Engineer: The target is an HPt domain-containing protein from Flavobacteriaceae, possibly just one domain of it: MKMINIFNFSSVKKDERLKKADISKLKEDCLADKEYMNEIVALLNENIEEFYETTAISIKAKERFSISRAAHKVRNGLEMVKANSLLDYLDMIQKECQHLNTYDNISNLISGFKNEYIAVLNEIRKQINELDA
The starting design is a 68-residue minibinder: ARRRLRSVRRIFLWAVDFVVDKYAGKGDPEELARRLAHIVRLFREMVERKLLAAAILKALGLPDPDDD

Computed backbone of the complex, before any changes:
């Protein structure tokens, strides 16, 4: 019989539990330098744009392994900002690549990812802007 | 200042790895070199803003507002 280890924190910070992103790791790694953090986010965005381009080409060419690989390549950047909803989309996309059913499901998931990414990027930029000067 | 540089290593290496992976095998070494130089410049500018300023304040005996 396994015991459930539930650790109660009475002082959990309210803002961190419901956010679409969390820049605390990014902030630590950039020494809270807003200019550098914004440049790293620009590279993350370039990585996401490459993902969109690669998956669009790969869907048309019916190259499922290229889609799965592209999803894997953007994972680390999204983990840096704890974008869990986007990571869930990537898991679903990679699972669909295993099914050999239809690329319409993958296209729908990527469309959902795109819509969610708009909100995630806005949250990242909001959190960076809210750092002390 | 050496401890602060260790803390920034992770994101710098991520950025380098992204550029190398994007341009590896593309046959354009000039573009790879330009992108890597850009990342190095971004890193150097951050270090100058944060760590050099801290070193100057310490040498002058002044408190560092980023350091509690």
């Amino acid at each position: 019989m396994k015991m459930i280890n539930i650790f109660n924190f009475s002082s959990v910070k309210k803002d961190e539990r419901l956010k679409k992103a969390d820049i605390s790791k990014l902030k630590e790694d950039c020494l809270a330098d807003k200019e550098y953090m914004n440049e790293i986010v620009a590279l993350l965005n370039e990585n996401i744009e490459e993902f969109y381009e690669t998956t669009a080409i790969s869907i048309k060419a019916k190259e499922r392994f290229s889609i799965s690989r592209a999803a894997h390549k953007v994972r680390n950047g999204l983990e840096m900002v704890k974008a869990n909803s986007l990571l869930d989309y990537l898991d679903m996309i990679q699972k669909e690549c295993q099914h050999l059913n239809t690329y319409d499901n993958i296209s729908n998931l990527i469309s959902g990812f795109k819509n969610e990414y708009i909100a995630v990027l806005n949250e990242i930029r909001k959190q960076i802007n809210e750092l002390d000067a | 200042a050496r401890r602060r540089l260790r803390s920034v290593r992770r994101i710098f290496l991520w950025a380098v790895d992204f550029v190398v992976d994007k341009y590896a095998g593309k046959g354009d070494p000039e573009e790879l070199a330009r992108r890597l130089a850009h990342i190095v410049r971004l890193f150097r500018e951050m270090v100058e803003r944060k760590l050099l300023a801290a070193a100057i304040l310490k040498a002058l005996g002044l408190p560092d507002p980023d350091d509690d």
What does the site look like?

Analyst: It is mostly helical. The target's hydrophobic L31, Y36, I40, L43, L44 and M80 lie among acidic residues such as D29, D33, E35, E39 and E46, and two binder helices cover them. All structures and binding outcomes here are computed predictions, not experimental findings.

Engineer: The first candidate has V8R and I11M in helix 1. V8 touches target D29 and L31, while I11 meets target L26, D29, C30, I40 and M80. What is the expected affinity change?

Analyst: A decrease, so the start stays. R8 keeps valine's partners, while M11 trades target I40 for K25. Binder R4 and L51 also leave target L31. Either swap could be responsible.

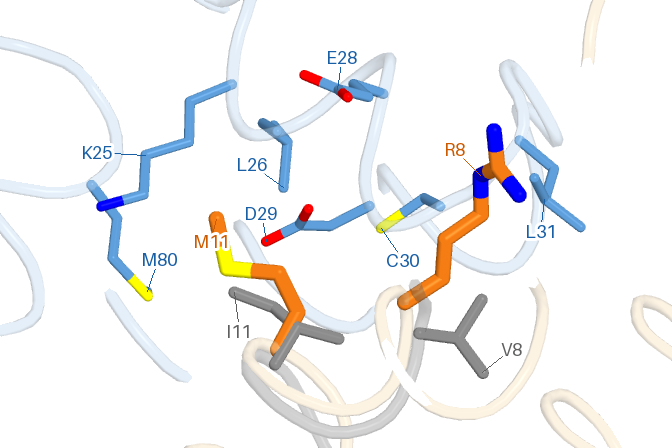
V8R and I11M near target D29, L31 and M80, with old side chains gray, new ones orange and target residues blue. These views use one predicted model apiece and draw its polar contacts as dashes; a bond that most other predictions lack is treated as absent in the text.

Engineer: In helix 2, L42 rests against target Y36 and E39. How does L42R affect the thermodynamic favourability of binding?

Analyst: It is predicted to go up, and R42 is kept. Arginine holds both contacts and adds salt bridges to target E35 and E39, so this acidic edge probably rewards a polar tip.

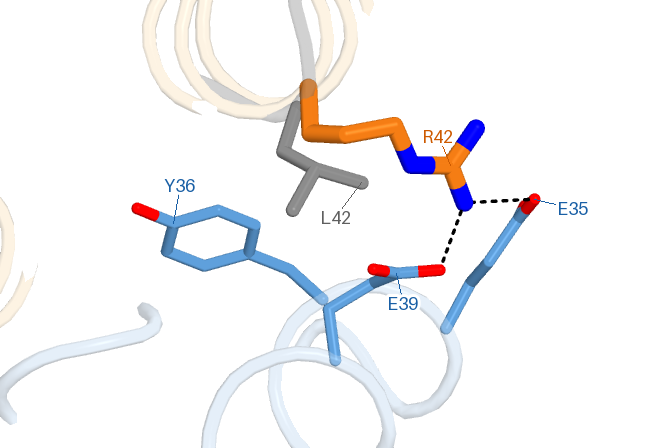
L42R beside target E35, Y36 and E39.

Engineer: F18 in helix 1 lies against target L43, E46 and N47. Is binding better after F18V, or not?

Analyst: Better, in the prediction, so V18 carries forward. Valine touches only target N47. The ring may be too bulky for this largely polar spot, though contacts alone don't explain the gain.

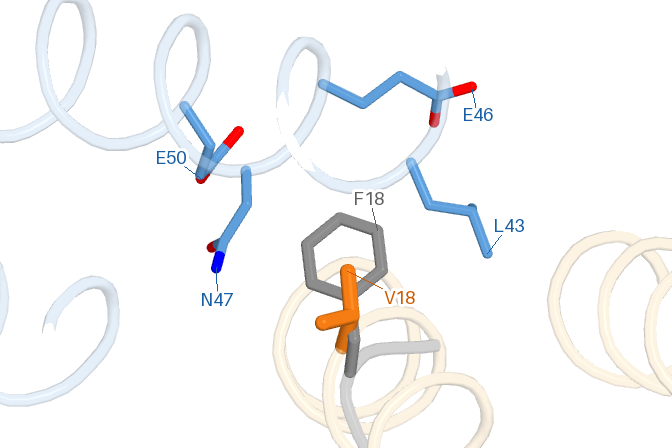
F18V near target L43, E46 and N47.

Engineer: S7 in helix 1 touches target E28, and R42 bridges to target E35 and E39. What affinity change is expected from S7G with R42Y?

Analyst: An increase, and both are kept. G7 only grazes target D29. Y42 hydrogen-bonds to target E35 and lies along E35, Y36 and E39. A ring with a hydroxyl plausibly suits that surface, but neither swap is isolated.

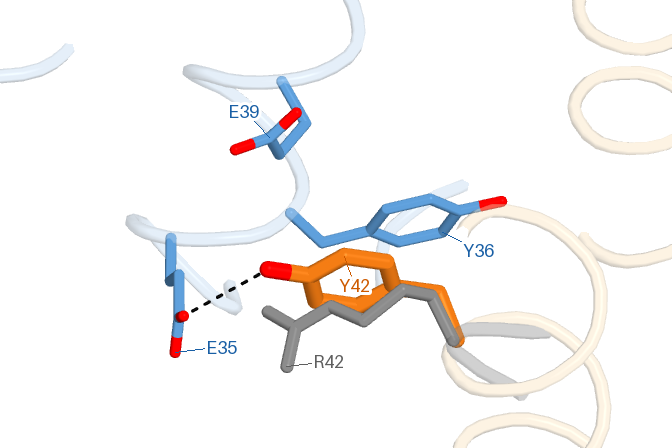
R42Y by target E35, Y36 and E39, with the old binder laid onto the new pose.

Engineer: V20 has no lasting target contact, while M46 in helix 2 meets target C30, L31, D33 and Y36. How do V20T and M46Y affect the favourability of binding?

Analyst: It falls sharply in the prediction, so neither stays. T20 remains unengaged, and Y46 retains only target L31. Binder H38 and Y42 also lose contacts with target E39. The ring may fit poorly, although V20T could contribute.

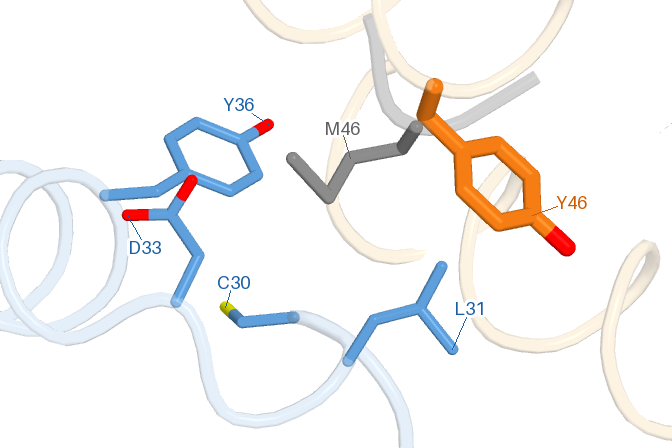
M46Y near target C30, L31, D33 and Y36.

Engineer: A24, in the binder's loop, has no steady partner, and K50 in helix 2 touches target L31. Is binding better after A24E and K50V?

Analyst: Predicted to be better, yes, making this the best design so far. E24 finds no partner, and V50 stays on target L31. Binder R3 and R4 gain salt bridges to target E28, and R4 reaches L31. A compact hydrophobic side chain probably suits that leucine.

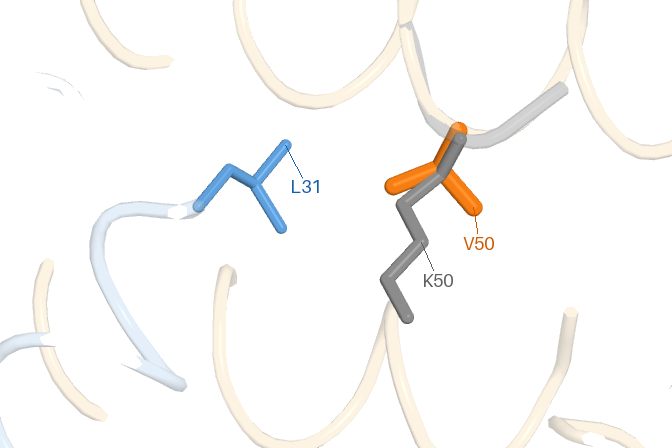
K50V beside target L31.

Engineer: V8 touches target L31, and M46 touches target L31, D33 and Y36. What is the expected affinity change for V8R with M46I?

Analyst: A large decrease, so both are dropped. R8 leaves target L31 to touch D29 and hydrogen-bond to the E28 backbone, while binder R3 and R4 lose their salt bridges. I46 meets target C30, L31 and Y36. R8 may disturb its neighbours, but this pair cannot settle that.

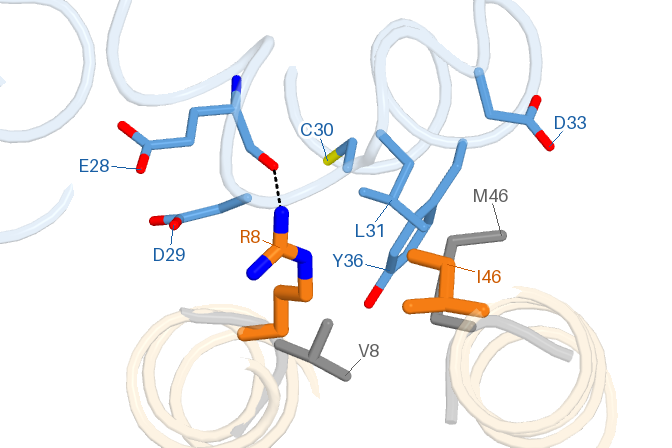
V8R and M46I near target E28, D29, L31 and Y36.

Engineer: E24A reverts the loop residue, which has no steady target contact. How is the favourability of binding affected?

Analyst: It is essentially unaffected in the prediction, and E24 stays. Alanine finds no partner either, which points to K50V as the source of the earlier gain.

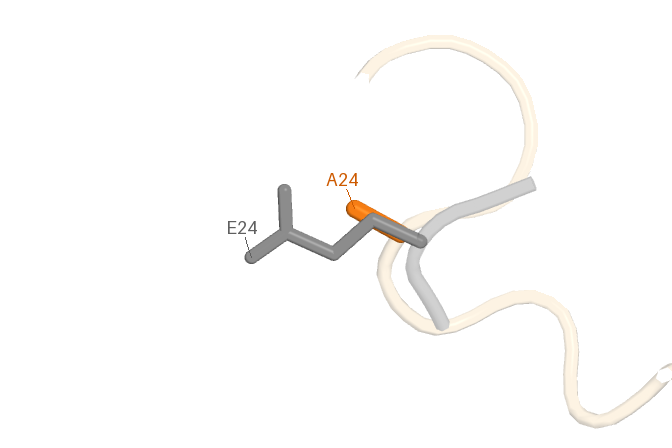
E24A, with no target residue close enough to draw.

Engineer: R3 in helix 1 pairs with target E28, and V18 now touches target L43 and N47. Is binding better after R3F and V18F, or not?

Analyst: Not. It's predicted to be worse, and neither is kept. F3 merely brushes target E28, and F18 adds target E46. The lost salt bridge and the restored bulk may both cost something.

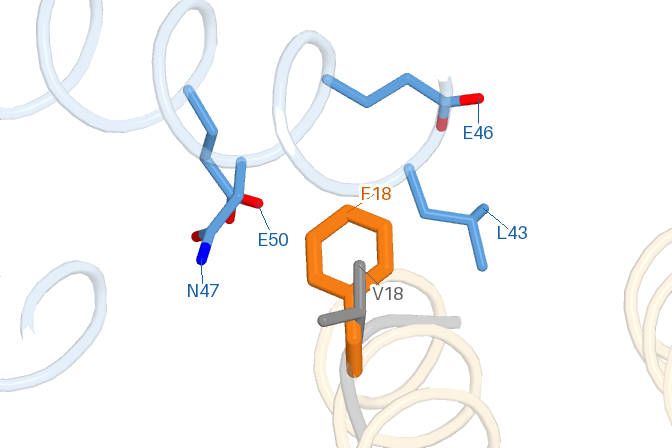
V18F near target L43, E46 and N47.

Engineer: I11 sits against target D29, Y36, I40 and M80. What affinity change is expected for I11H?

Analyst: A large decrease, so I11 stays. Histidine hydrogen-bonds to target Y36 and the D29 backbone but loses M80. Those bonds probably fail to repay the cost of burying a polar ring among hydrophobic residues.

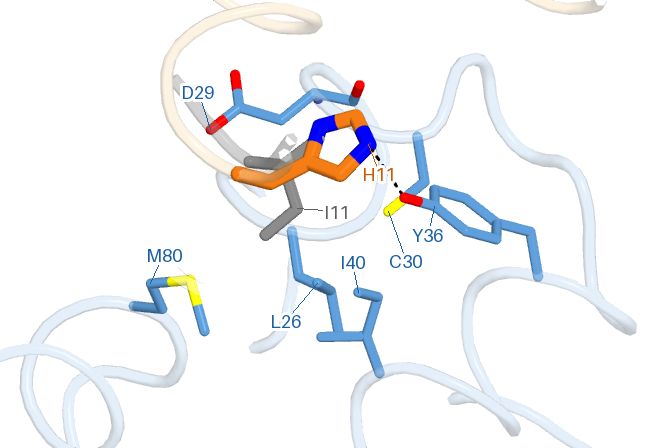
I11H among target D29, Y36, I40 and M80.

Engineer: Take I11L at that same spot, with M46K replacing the methionine on target L31, D33 and Y36. What happens to the favourability of binding?

Analyst: It is modelled as about the same, so neither is adopted. L11 keeps all of isoleucine's partners. K46 keeps methionine's and forms a salt bridge to target D33, but binder R49 loses its own, so the changes may cancel.

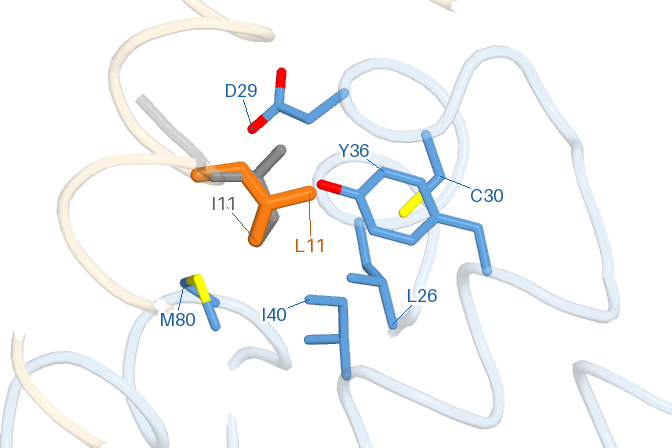
I11L among target D29, Y36, I40 and M80.

Engineer: R49 in helix 2 touches target L31 and pairs with target D33. Is binding better after R49K?

Analyst: Not better; it's predicted to be about unchanged, and R49 stays. Lysine makes the same contacts, suggesting that either long, positive side chain serves.

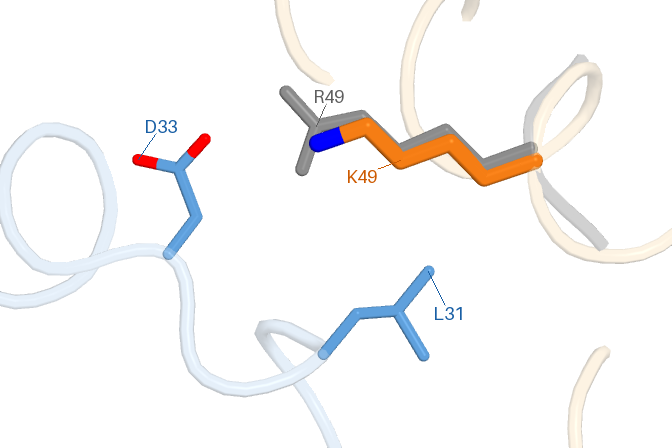
R49K beside target L31 and D33.

Engineer: M46V shortens the side chain lying on target L31, D33 and Y36. What is the expected affinity change?

Analyst: None to speak of, so M46 remains. Valine keeps target L31 and Y36, which seems sufficient. Since a branched residue is tolerated here, V8R looks the likelier problem in its pairing with M46I.

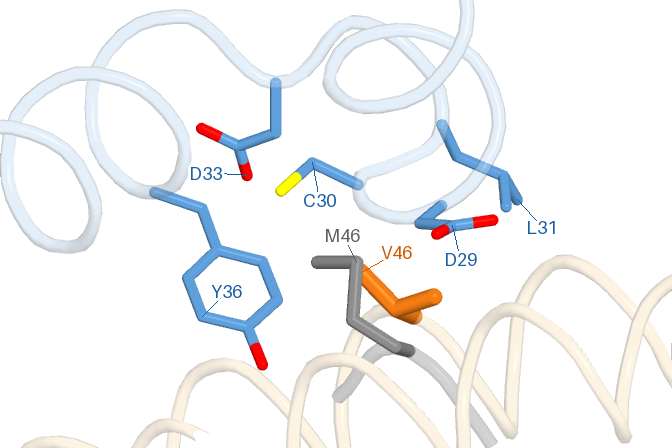
M46V near target L31, D33 and Y36.

Engineer: V18 touches target L43 and N47, and R35 in helix 2 pairs with target E46. How do V18N and R35W affect the favourability of binding?

Analyst: It goes down in the prediction, and both are dropped. N18 hydrogen-bonds to target N47 but leaves L43, while W35 reaches that leucine and gives up the salt bridge. Either loss could outweigh the new contacts.

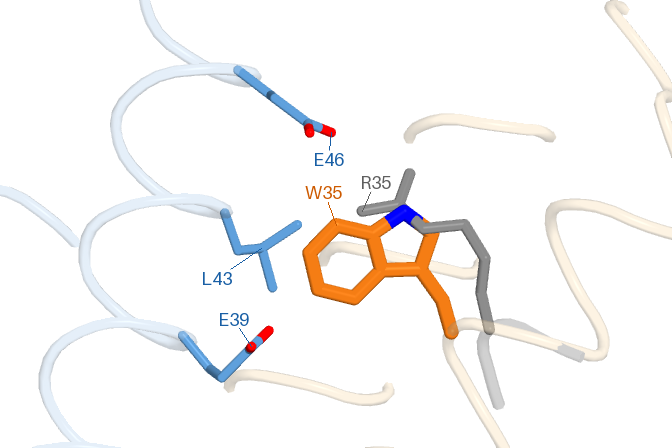
R35W near target E39, L43 and E46.

Engineer: R3 pairs with target E28, and R49 with target D33 while touching L31. Is binding better after R3E and R49W?

Analyst: No, it's predicted to be worse, so both arginines stay. E3 has no steady partner, and W49 only skims target L31. Losing the salt bridges probably matters, though their shares are unknown.

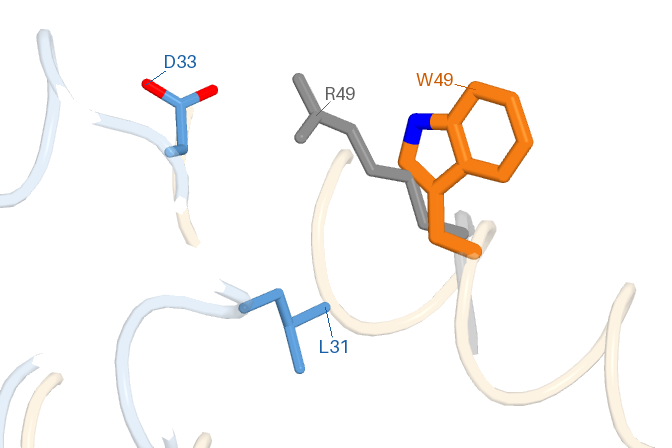
R49W beside target L31 and D33.

Engineer: V50 rests on target L31. What is the expected affinity change for V50H?

Analyst: A large decrease, so V50 stays. Histidine still touches target L31, but binder R3 and R4 lose their bridges to target E28, and I11 leaves target Y36. The larger, more polar ring may shift how the binder sits.

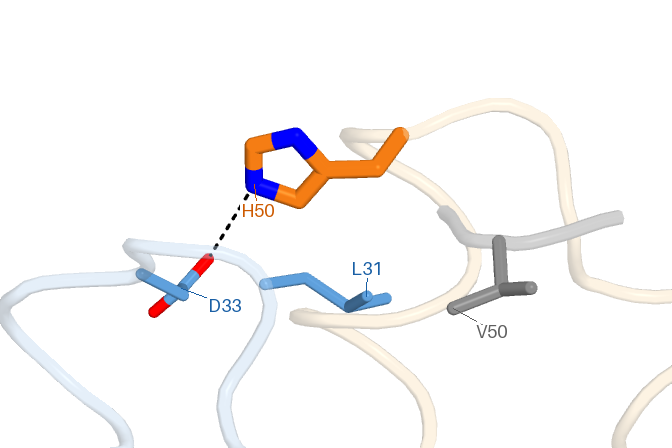
V50H by target L31 and D33, with the old binder laid onto the new pose.

Engineer: Which candidate is best overall?

Analyst: The one carrying S7G, F18V, A24E, L42Y and K50V, predicted to bind far better than the start, with a confidently modelled interface: ARRRLRGVRRIFLWAVDVVVDKYEGKGDPEELARRLAHIVRYFREMVERVLLAAAILKALGLPDPDDD

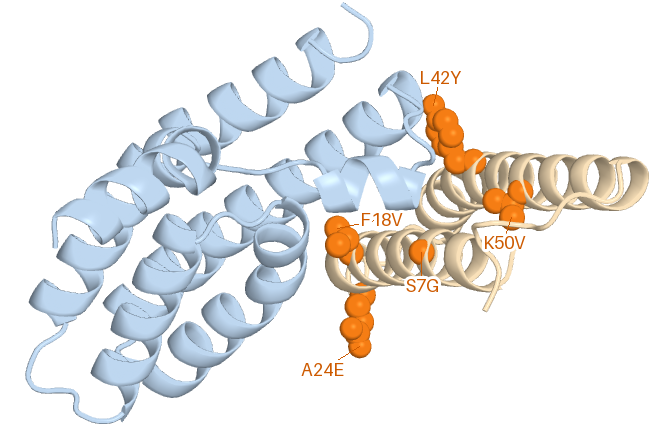
The final complex, with the target pale blue, the binder pale orange and side chains that differ from the start as orange spheres.

Engineer: What does this target want from a binder?

Analyst: The predictions favour a hydrophobic centre. Binder position 11 takes isoleucine or, apparently, leucine against target I40 and M80. W14, never varied, lies alongside on target L43, L44 and M80. Valine suits binder positions 18 and 50, and V8, V50 and methionine or valine at 46 surround target L31.

Around that centre, they favour partners for the target's acids: binder R3 and R4 for E28, R35 for E46, and arginine or lysine at 49 for D33, though much of that evidence comes from paired swaps. Binder position 42 prefers packing plus a polar tip that reaches target E35, as tyrosine provides.

They argue against histidine at 11 or 50 and phenylalanine at 18, and less certainly against arginine at 8 and tyrosine at 46. A new hydrogen bond seems a poor trade when it costs hydrophobic packing.